The target is an M23 family peptidase from Dermacoccus.

Target sequence: MSPARLRPALVGAVVVLLASNAAASPPTRAPVPAAQSSSPTRDAVAPSERFAWPVDPHVVTRRFDPPGVKWGAGHRGVDLATTPGTSVKAPSDATVTFVGTIAGRPVITLRHPEGFDTTYEPVAADVERGDHVSRGQVIGEITSGGHCEERCLHWGYKVAKDVYRDPLTLVSGIRPVLLPPL

Starting binder sequence: MKLDYKKYFEFDYTPEDYDVIEDTLFELGDDYLDEDDYKEIRKQLPDDSSFEEAAEVYMKILVKKMNQ

The predicted pose of the binder on its target:
């Protein structure tokens, strides 16, 4: 059996997902600080160092336990307890870089100004790829498609390809290991 | 055995989505796969596997485990 026959199946799977984000002319962003102009606006708060929790209440049901090798068993994020329909919020300012369903699991990915990504599953999105979201903004609701049904959120924190970190470090403000920007 | 893993693998994507797809597959694997499953995956992945070849091997094993 030749491995080369595997490609056509992946390429042929066409499930349109990207939500249409056409002509939503009126932004729903209520009180937009972005209309602020002054230079010193960013110095008053150091919020980029401590994220909000993406769900409330926040109960960790499965801890971060990264695998020893790329193709190995582990847990590449944390699970947070939820109830059905729990609102999921952006824990910090970000751009939505993915919204879609992958292998039955609805996923949102956020890119943060620091250059890392966070992931949220299983979440029925209220946002679209390309949207800018603010800390505390609802981005969707817990839905089906995860292994705990609707009773947990998987929250991931990825600093580079194949490099995962414990998302709990984002909410504690303690960063035991940071890669230098350089 | 002719498992139709394709009914579990539906999305519209570009090469820029490969990383999030791979991440999501790993996170599904965190839920369903053990060390022996990963040994089998590694046996079937040649060193020069494309993204598509790797994803298909992974999904075939993942779907079997999810259906157990």
């Amino acid at each position: 059996m030749s491995p080369a026959r595997l490609r056509p199946a992946l390429v042929g799977a066409v499930v349109v997902l990207l939500a249409s984000n056409a002509a939503a002319s009126p932004p729903t962003r209520a009180p937009v600080p972005a209309a602020q102009s002054s230079s010193p606006t960013r110095d008053a708060v150091a919020p980029s160092e401590r994220f909000a929790w993406p769900v409330d209440p926040h109960v960790v049901t499965r801890r971060f336990d990264p695998p020893g090798v790329k193709w190995g068993a582990g847990h590449r994020g944390v699970d947070l307890a939820t109830t059905p329909g729990t609102s999921v919020k952006a824990p910090s300012d970000a751009t939505v870089t993915f919204v879609g369903t992958i292998a039955g699991r609805p996923v949102i990915t956020l890119r943060h100004p620091e250059g890392f990504d966070t992931t949220y599953e299983p979440v029925a999105a209220d946002v679209e790829r390309g949207d800018h979201v603010s800390r505390g903004q609802v981005i969707g609701e817990i839905t089906s498609g995860g292994h705990c049904e609707e009773r947990c959120l998987h929250w991931g924190y990825k600093v580079a390809k194949d490099v995962y970190r414990d998302p709990l470090t984002l909410v504690s403000g303690i960063r035991p290991v940071l890669l230098p920007p350089l | 055995m002719k498992l139709d893993y394709k009914k579990y693998f539906e999305f519209d994507y570009t090469p820029e989505d490969y990383d999030v797809i791979e991440d999501t597959l790993f996170e599904l694997g965190d839920d369903y796969l053990d060390e022996d499953d990963y040994k089998e995956i590694r046996k079937q992945l040649p060193d020069d596997s494309s993204f598509e070849e790797a994803a298909e091997v992974y999904m075939k094993i993942l779907v079997k485990k999810m259906n157990q």

All structures and binding outcomes here are computational predictions, and none comes from an assay.

With D19E/L25R, the binder is predicted to hold the target far less firmly, so the starting design remains the baseline. In binder helix 1, Asp19 forms a salt bridge with target Lys161, whereas the longer Glu19 only rests against it. Binder Leu25 grazes target Ala103, and Arg25 finds no lasting partner. The binder also shifts, separating its Ile21 from target Ile102 and its Glu22 from target Lys70. Either substitution could be responsible.

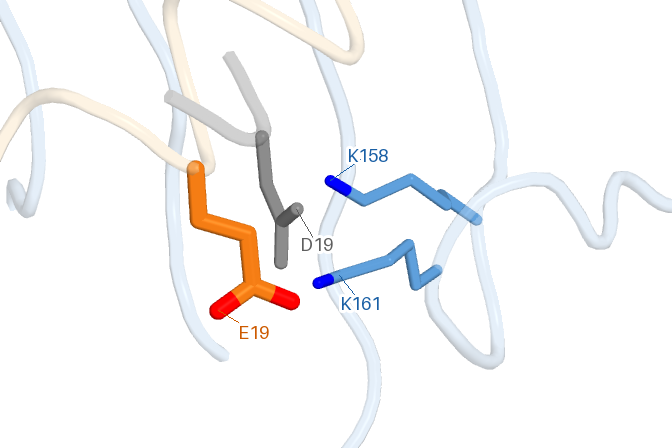
D19E beside target Lys158 and Lys161, with the old side chain gray, the new one orange and target residues blue. The close-ups each come from a single predicted structure, whose polar contacts are dashed; some don't hold up in repeat predictions, and the text doesn't count them.

Y13L/E52D, placed in the baseline, leaves predicted binding about where it was and is not kept. Binder position 13, in a loop, and position 52, in helix 3, have no lasting hold on the target before or after. The binder moves and its Glu27 stops packing against target Glu121, with little net effect.

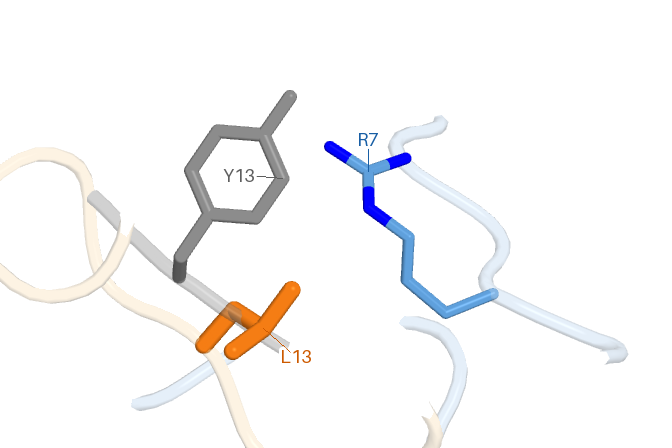
Y13L near target Arg7, with the old binder superposed on the new pose.

Assuming the binder acquires D31N/Y32E/E52F, the complex is expected to be about as stable as before, and the baseline stands. In helix 1, Asn31 gives up the aspartate's salt bridges to target Arg62 and Arg105 but hydrogen-bonds to Arg62 and His147. Binder Glu32 loses the tyrosine's packing against target His147, and Phe52 stays out of the interface. A neutral hydrogen-bonding group seems adequate at position 31.

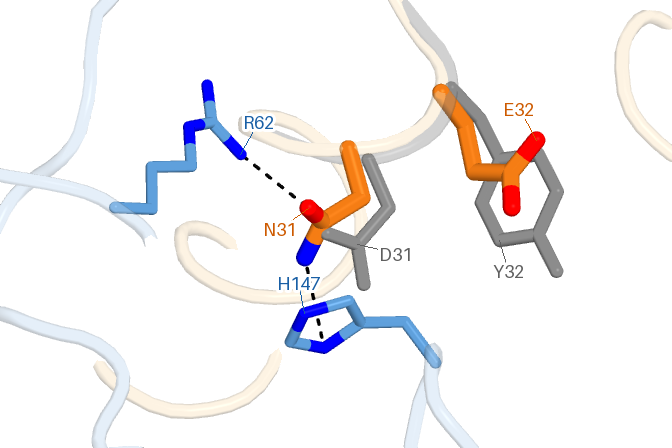
D31N/Y32E with target Arg62 and His147, the old binder overlaid on the new pose.

The L25P/F26D variant, modelled with the target, appears a far weaker binder and is dropped. Binder Phe26 normally lies against target Lys70, Trp71 and Arg76, but the variant cannot be placed reliably, so its contacts are unknown. Proline lacks the backbone NH that a helix needs and may disrupt helix 1, although this trial cannot separate that from the loss of the ring.

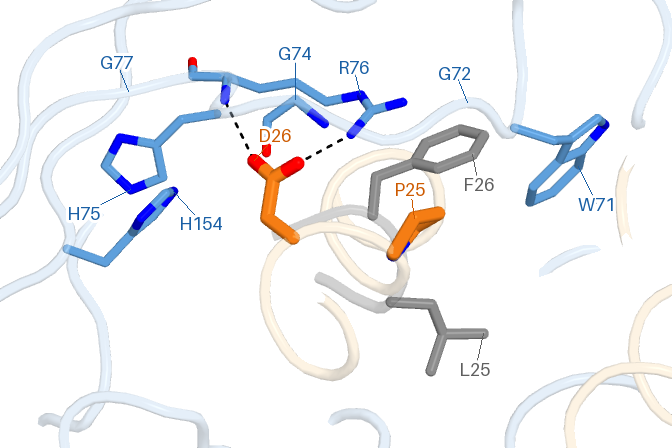
L25P/F26D with target residues including Trp71, Arg76 and His154.

Given E10D/E27N, the variant is expected to surpass the baseline in binding, and both substitutions are carried forward. In helix 1, Glu27 presses against target Glu121 and His154, bringing two negative charges together. Asn27 keeps the packing and hydrogen-bonds to both, plausibly turning repulsion into attraction. In the binder's N-terminal loop, Glu10 only brushes target Thr101, while Asp10 packs against it and makes hydrogen bonds, including one between the backbones. Either site could supply the gain.

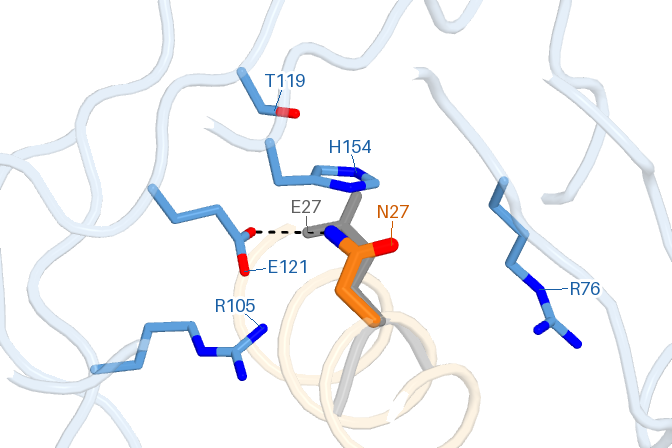
E27N among target residues including Arg105, Glu121 and His154.

With F9L/F26D/P46T, the binder is predicted to hold the target more firmly, and this becomes the baseline. Binder Asp26 trades the ring's packing against target Lys70 and Trp71 for a salt bridge to Arg76, despite approaching target Asp162. In the binder's loops, Leu9 meets target Ile102 as the phenylalanine does, and position 46 remains unengaged. The gain comes even though binder Asp10 loses some hydrogen bonding and Glu22 loses its bridge to target Lys70. No substitution earns sole credit, but the tolerance of Asp26 points to proline as the trouble in L25P/F26D.

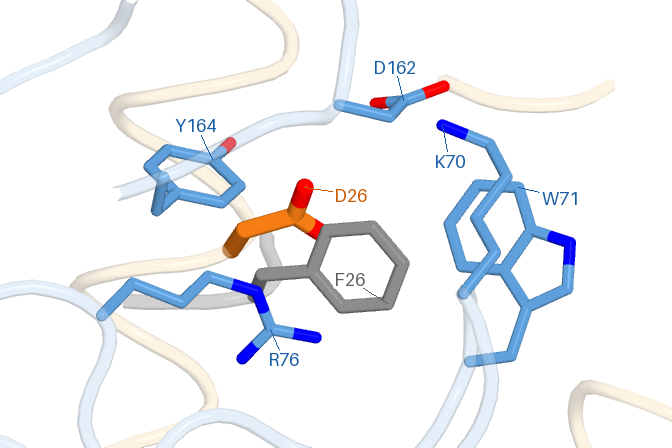
F26D with target Lys70, Trp71, Arg76, Asp162 and Tyr164.

K7I/D23S/D30G, placed in the new baseline, shifts predicted binding very unfavorably and is discarded. In helix 1, Asp30 nestles against target Gly74, His75 and Arg76, engaging both the backbone and the charge of that arginine. Gly30 retains only a backbone hydrogen bond to target Arg62. Binder Ser23 hydrogen-bonds to target Lys158 in place of Tyr164, and loop position 7 has no steady partner either way. Binder Asp26 also loses its salt bridge, so releasing target Arg76 is a likely cost.

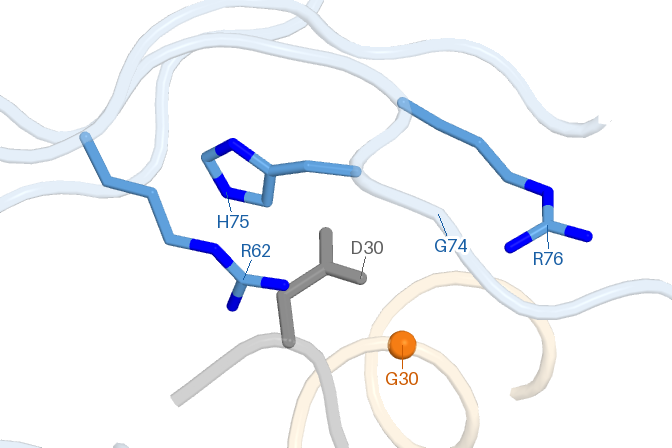
D30G with target Arg62, Gly74, His75 and Arg76.

If the binder acquires K6Y/D17Y/D19Y, the modelled complex is far less stable, so the baseline stays. Early in helix 1, Asp17 and Asp19 pair with target Arg129 and Lys161. Binder Tyr17 still touches target Phe98 and hydrogen-bonds to Arg129, but Tyr19 merely skims the surface, and loop position 6 stays unengaged. The binder shifts and its Ile21 leaves target Ile102. Added bulk apparently cannot replace the paired charges.

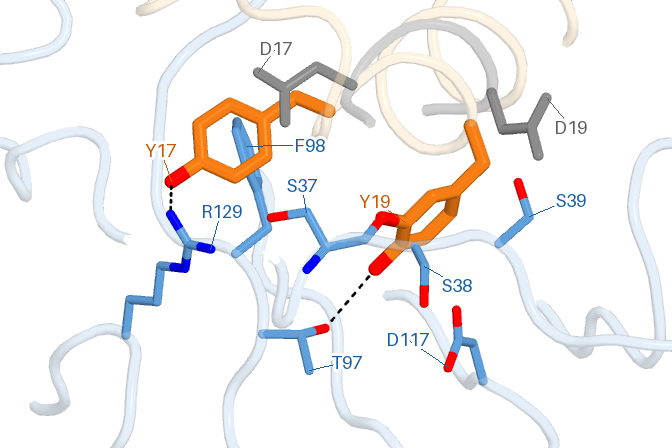
D17Y/D19Y with target residues including Phe98, Asp117 and Arg129, the old binder superposed on the new pose.

Modelled in the complex, the T24A/D30Q/R42M variant looks a much weaker binder and is set aside. In helix 1, Ala24 still reaches target Ile102 but loses the threonine's contact with Arg105 and Val107. Binder Gln30 leans on target Arg62 and His75 without the aspartate's bonds to Arg76, and binder Asp31 loses its bridge to Arg62. In helix 2, Met42 lacks the arginine's hydrogen bond to the backbone of target Trp71. All three may contribute, though another large loss without Asp30 suggests that this carboxylate matters.

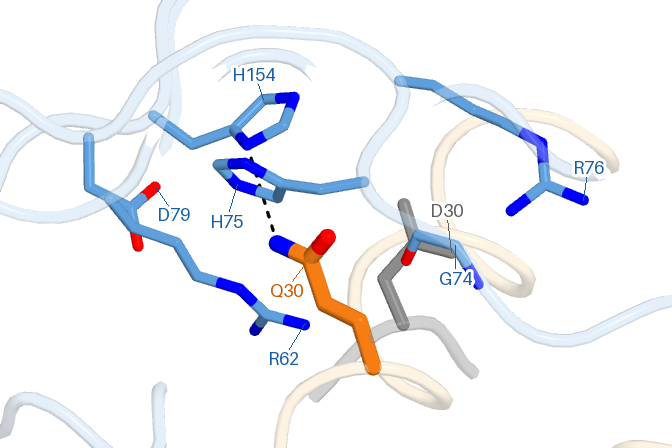
D30Q among target residues including Arg62, His75 and Arg76.

Given D31T/Y58V, the variant is expected to fall short of the baseline in binding and is not adopted. Binder Thr31 holds on to target His147 but loses the salt bridges to Arg62 and Arg105. In helix 3, Val58 scarcely reaches target Trp71, which the tyrosine packs against, and binder Arg42 loses its packing there too. Since the Asn31 variant tolerates losing the same bridges, I suspect the thinner cover around Trp71, though Thr31 also lacks asparagine's bond to target Arg62.

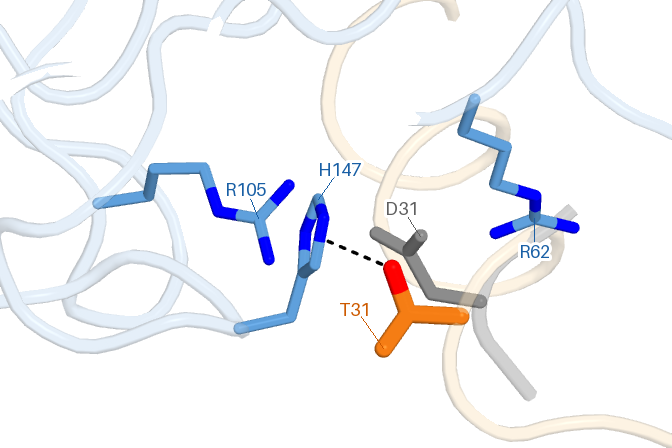
D31T with target Arg62, Arg105 and His147.

With I21K/N27E/Y58W, the binder is computed to hold the target much less firmly, and the baseline is retained. No dependable arrangement emerges, so only the old contacts offer clues. Binder Lys21 puts a charge where isoleucine meets the hydrophobic target Ile102, binder Glu27 restores the acid that faces target Glu121, and binder Trp58 needs more room beside target Trp71. Any of these could hurt.

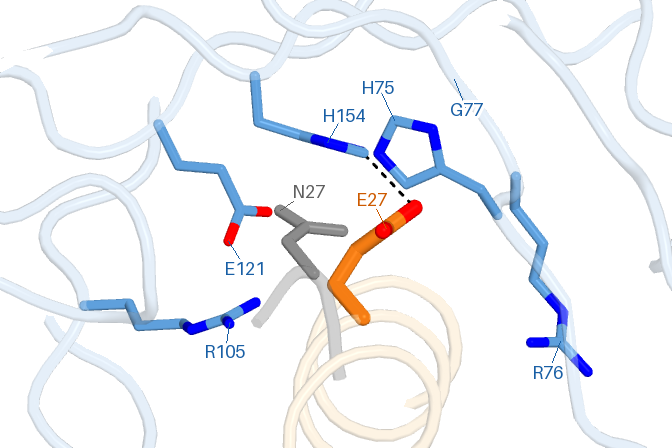
N27E with target residues including Arg76, Glu121 and His154.

F11Q/R42M, introduced into the baseline, shifts predicted binding unfavorably and is left behind. Binder loop residue Phe11 covers target Phe98 and Ile102. Gln11 instead touches target Gly100 and hydrogen-bonds to the Thr101 backbone, probably a poor exchange for hydrophobic burial. Binder Met42 again loses the arginine's grip on target Trp71, and binder Met59 leaves target Ala103 as the pose changes. The loss cannot be assigned to one site.

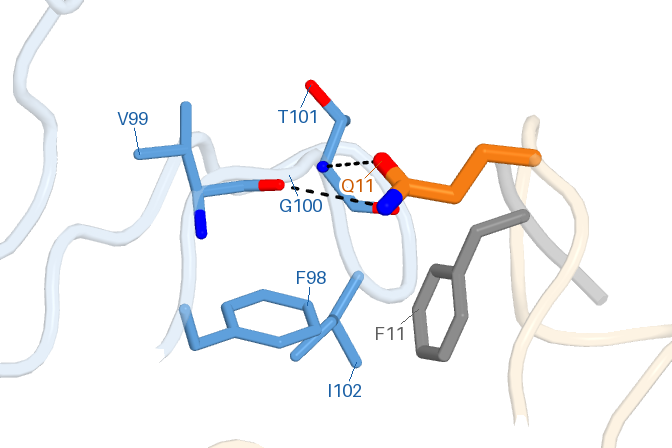
F11Q alongside target residues Phe98 through Ile102.

Assuming the binder takes on Y18G/L25A/Y32I, the complex is predicted to be far less stable, and the substitutions are rejected. The variant has no trustworthy placement, and the old contacts explain little: binder Tyr18 has no steady partner, Leu25 only grazes target Ile102, and the Glu32 variant tolerates losing Tyr32's contact with target His147. Flexible glycine and smaller alanine may instead weaken helix 1 or its packing within the binder.

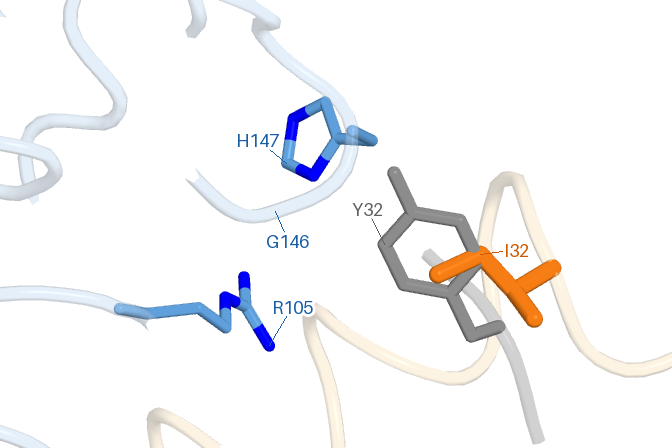
Y32I with target Arg105, Gly146 and His147.

The L28K/Y38V variant, modelled with the target, seems a far weaker binder and is not kept. Its position is too uncertain to read contacts from. In the baseline, Leu28 of helix 1 lies against target Arg105, where lysine could be repelled. Tyr38 of helix 2 spans target Trp71, Gly72 and Ala73, a surface that valine is probably too small to cover.

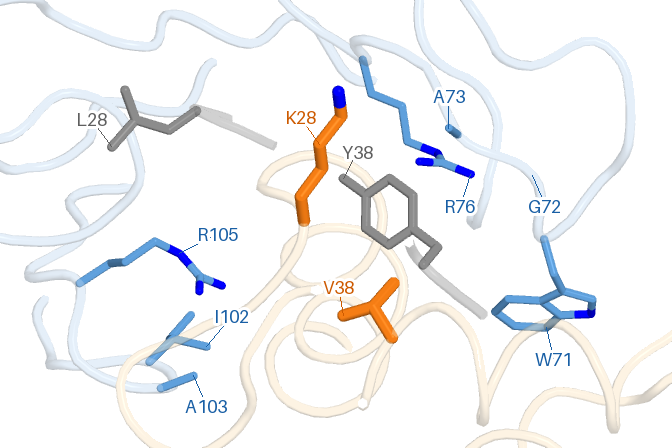
L28K/Y38V with target residues including Trp71, Gly72, Ala73 and Arg105.

Given Y8F/L28V, the variant is expected to fall far short of the baseline in binding, so neither is carried forward. Binder loop residue Tyr8 packs against target Ala103 and shares a backbone hydrogen bond with it, whereas Phe8 only brushes that region. Binder Val28 still meets target Arg105, but the pose changes and binder Phe11 loses target Ile102. The missing hydroxyl may help position the loop, or the β-branched valine may sit poorly in helix 1.

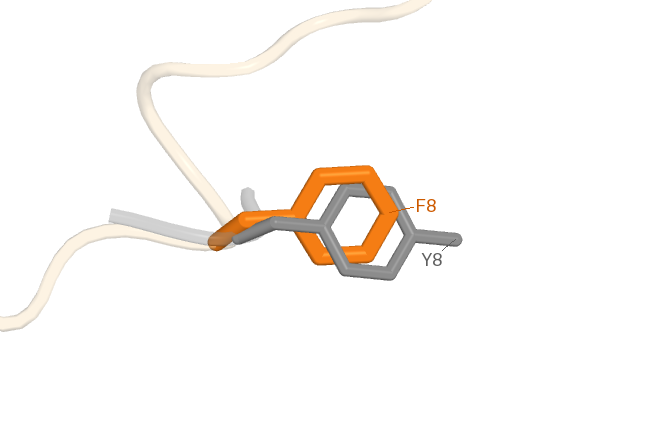
Y8F with the old binder overlaid on the new pose and no target residue near enough to draw.

With L3F/D26Y, the binder is predicted to hold the target about as firmly, leaving the baseline unchanged. Binder loop position 3 stays out of the interface. Binder Tyr26 gives up the salt bridge to target Arg76 but packs against it and Trp71, and no longer sets a like charge near Asp162. Some packing by binder Ile21 and Asp30 is lost. Position 26 seems to accept either a ring or an acid, which cautions against crediting the earlier gain to Asp26 alone.

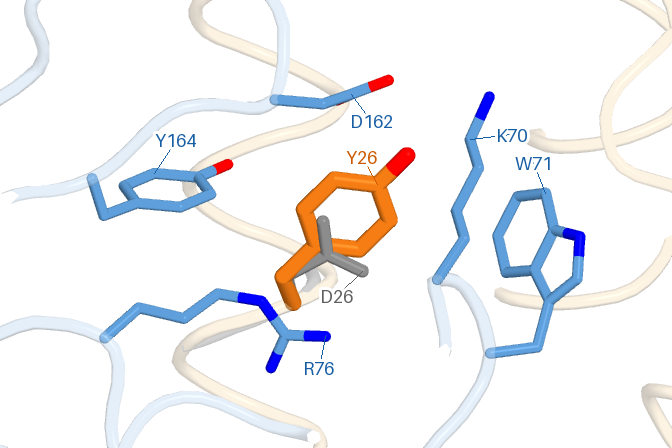
D26Y with target Lys70, Trp71, Arg76, Asp162 and Tyr164.

The best design overall carries F9L/E10D/F26D/E27N/P46T. It is predicted to bind far better than the starting design, with a confidently modelled interface.

Final binder sequence: MKLDYKKYLDFDYTPEDYDVIEDTLDNLGDDYLDEDDYKEIRKQLTDDSSFEEAAEVYMKILVKKMNQ

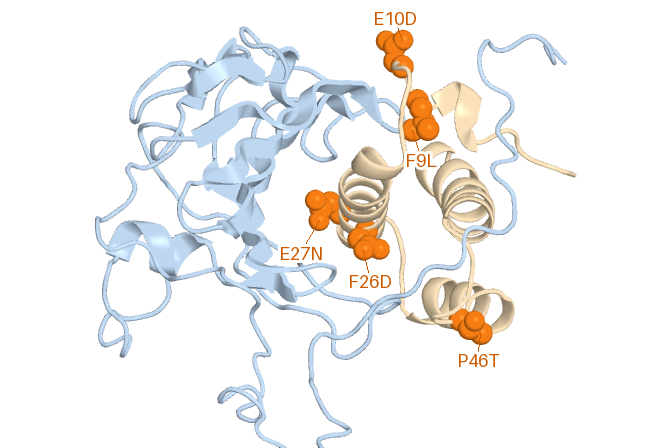
The whole final complex, with the target pale blue, the binder pale orange and side chains that differ from the start as orange spheres.

The predictions favor a binder whose helix 1 presents acids to the target's basic residues: Asp17 to Arg129, Asp19 and Glu22 to Lys161, and especially Asp30 to Arg76. Position 27 is an exception, since it faces target Glu121 and His154, where a neutral amide appears preferable. There is some latitude at binder position 26, which accepts aspartate or an aromatic ring, and at 31, which accepts aspartate or asparagine.

They also favor covering two hydrophobic patches. Binder Leu9, Phe11, Val20, Ile21 and Thr24 gather over target Phe98 and Ile102, while the backbones of binder Tyr8 and Asp10 pair with target Ala103 and Thr101. Target Trp71 is enclosed by binder Tyr38, Ile41, Arg42, Leu45, Ala54 and Tyr58, with the arginine also bonding to its backbone.

Because every trial combines substitutions, each single-position preference is an inference. On that basis, the predictions argue against removing the acids at binder positions 17, 19 or 30, shrinking the tyrosines at 38 or 58, replacing Arg42 with methionine, or putting polar or charged groups at 11, 21 or 28. They also favor keeping proline and glycine out of the substituted sites in helix 1, and retaining Tyr8, Leu25 and Leu28, since every variant that changes one of them, even conservatively, is predicted to bind far less well.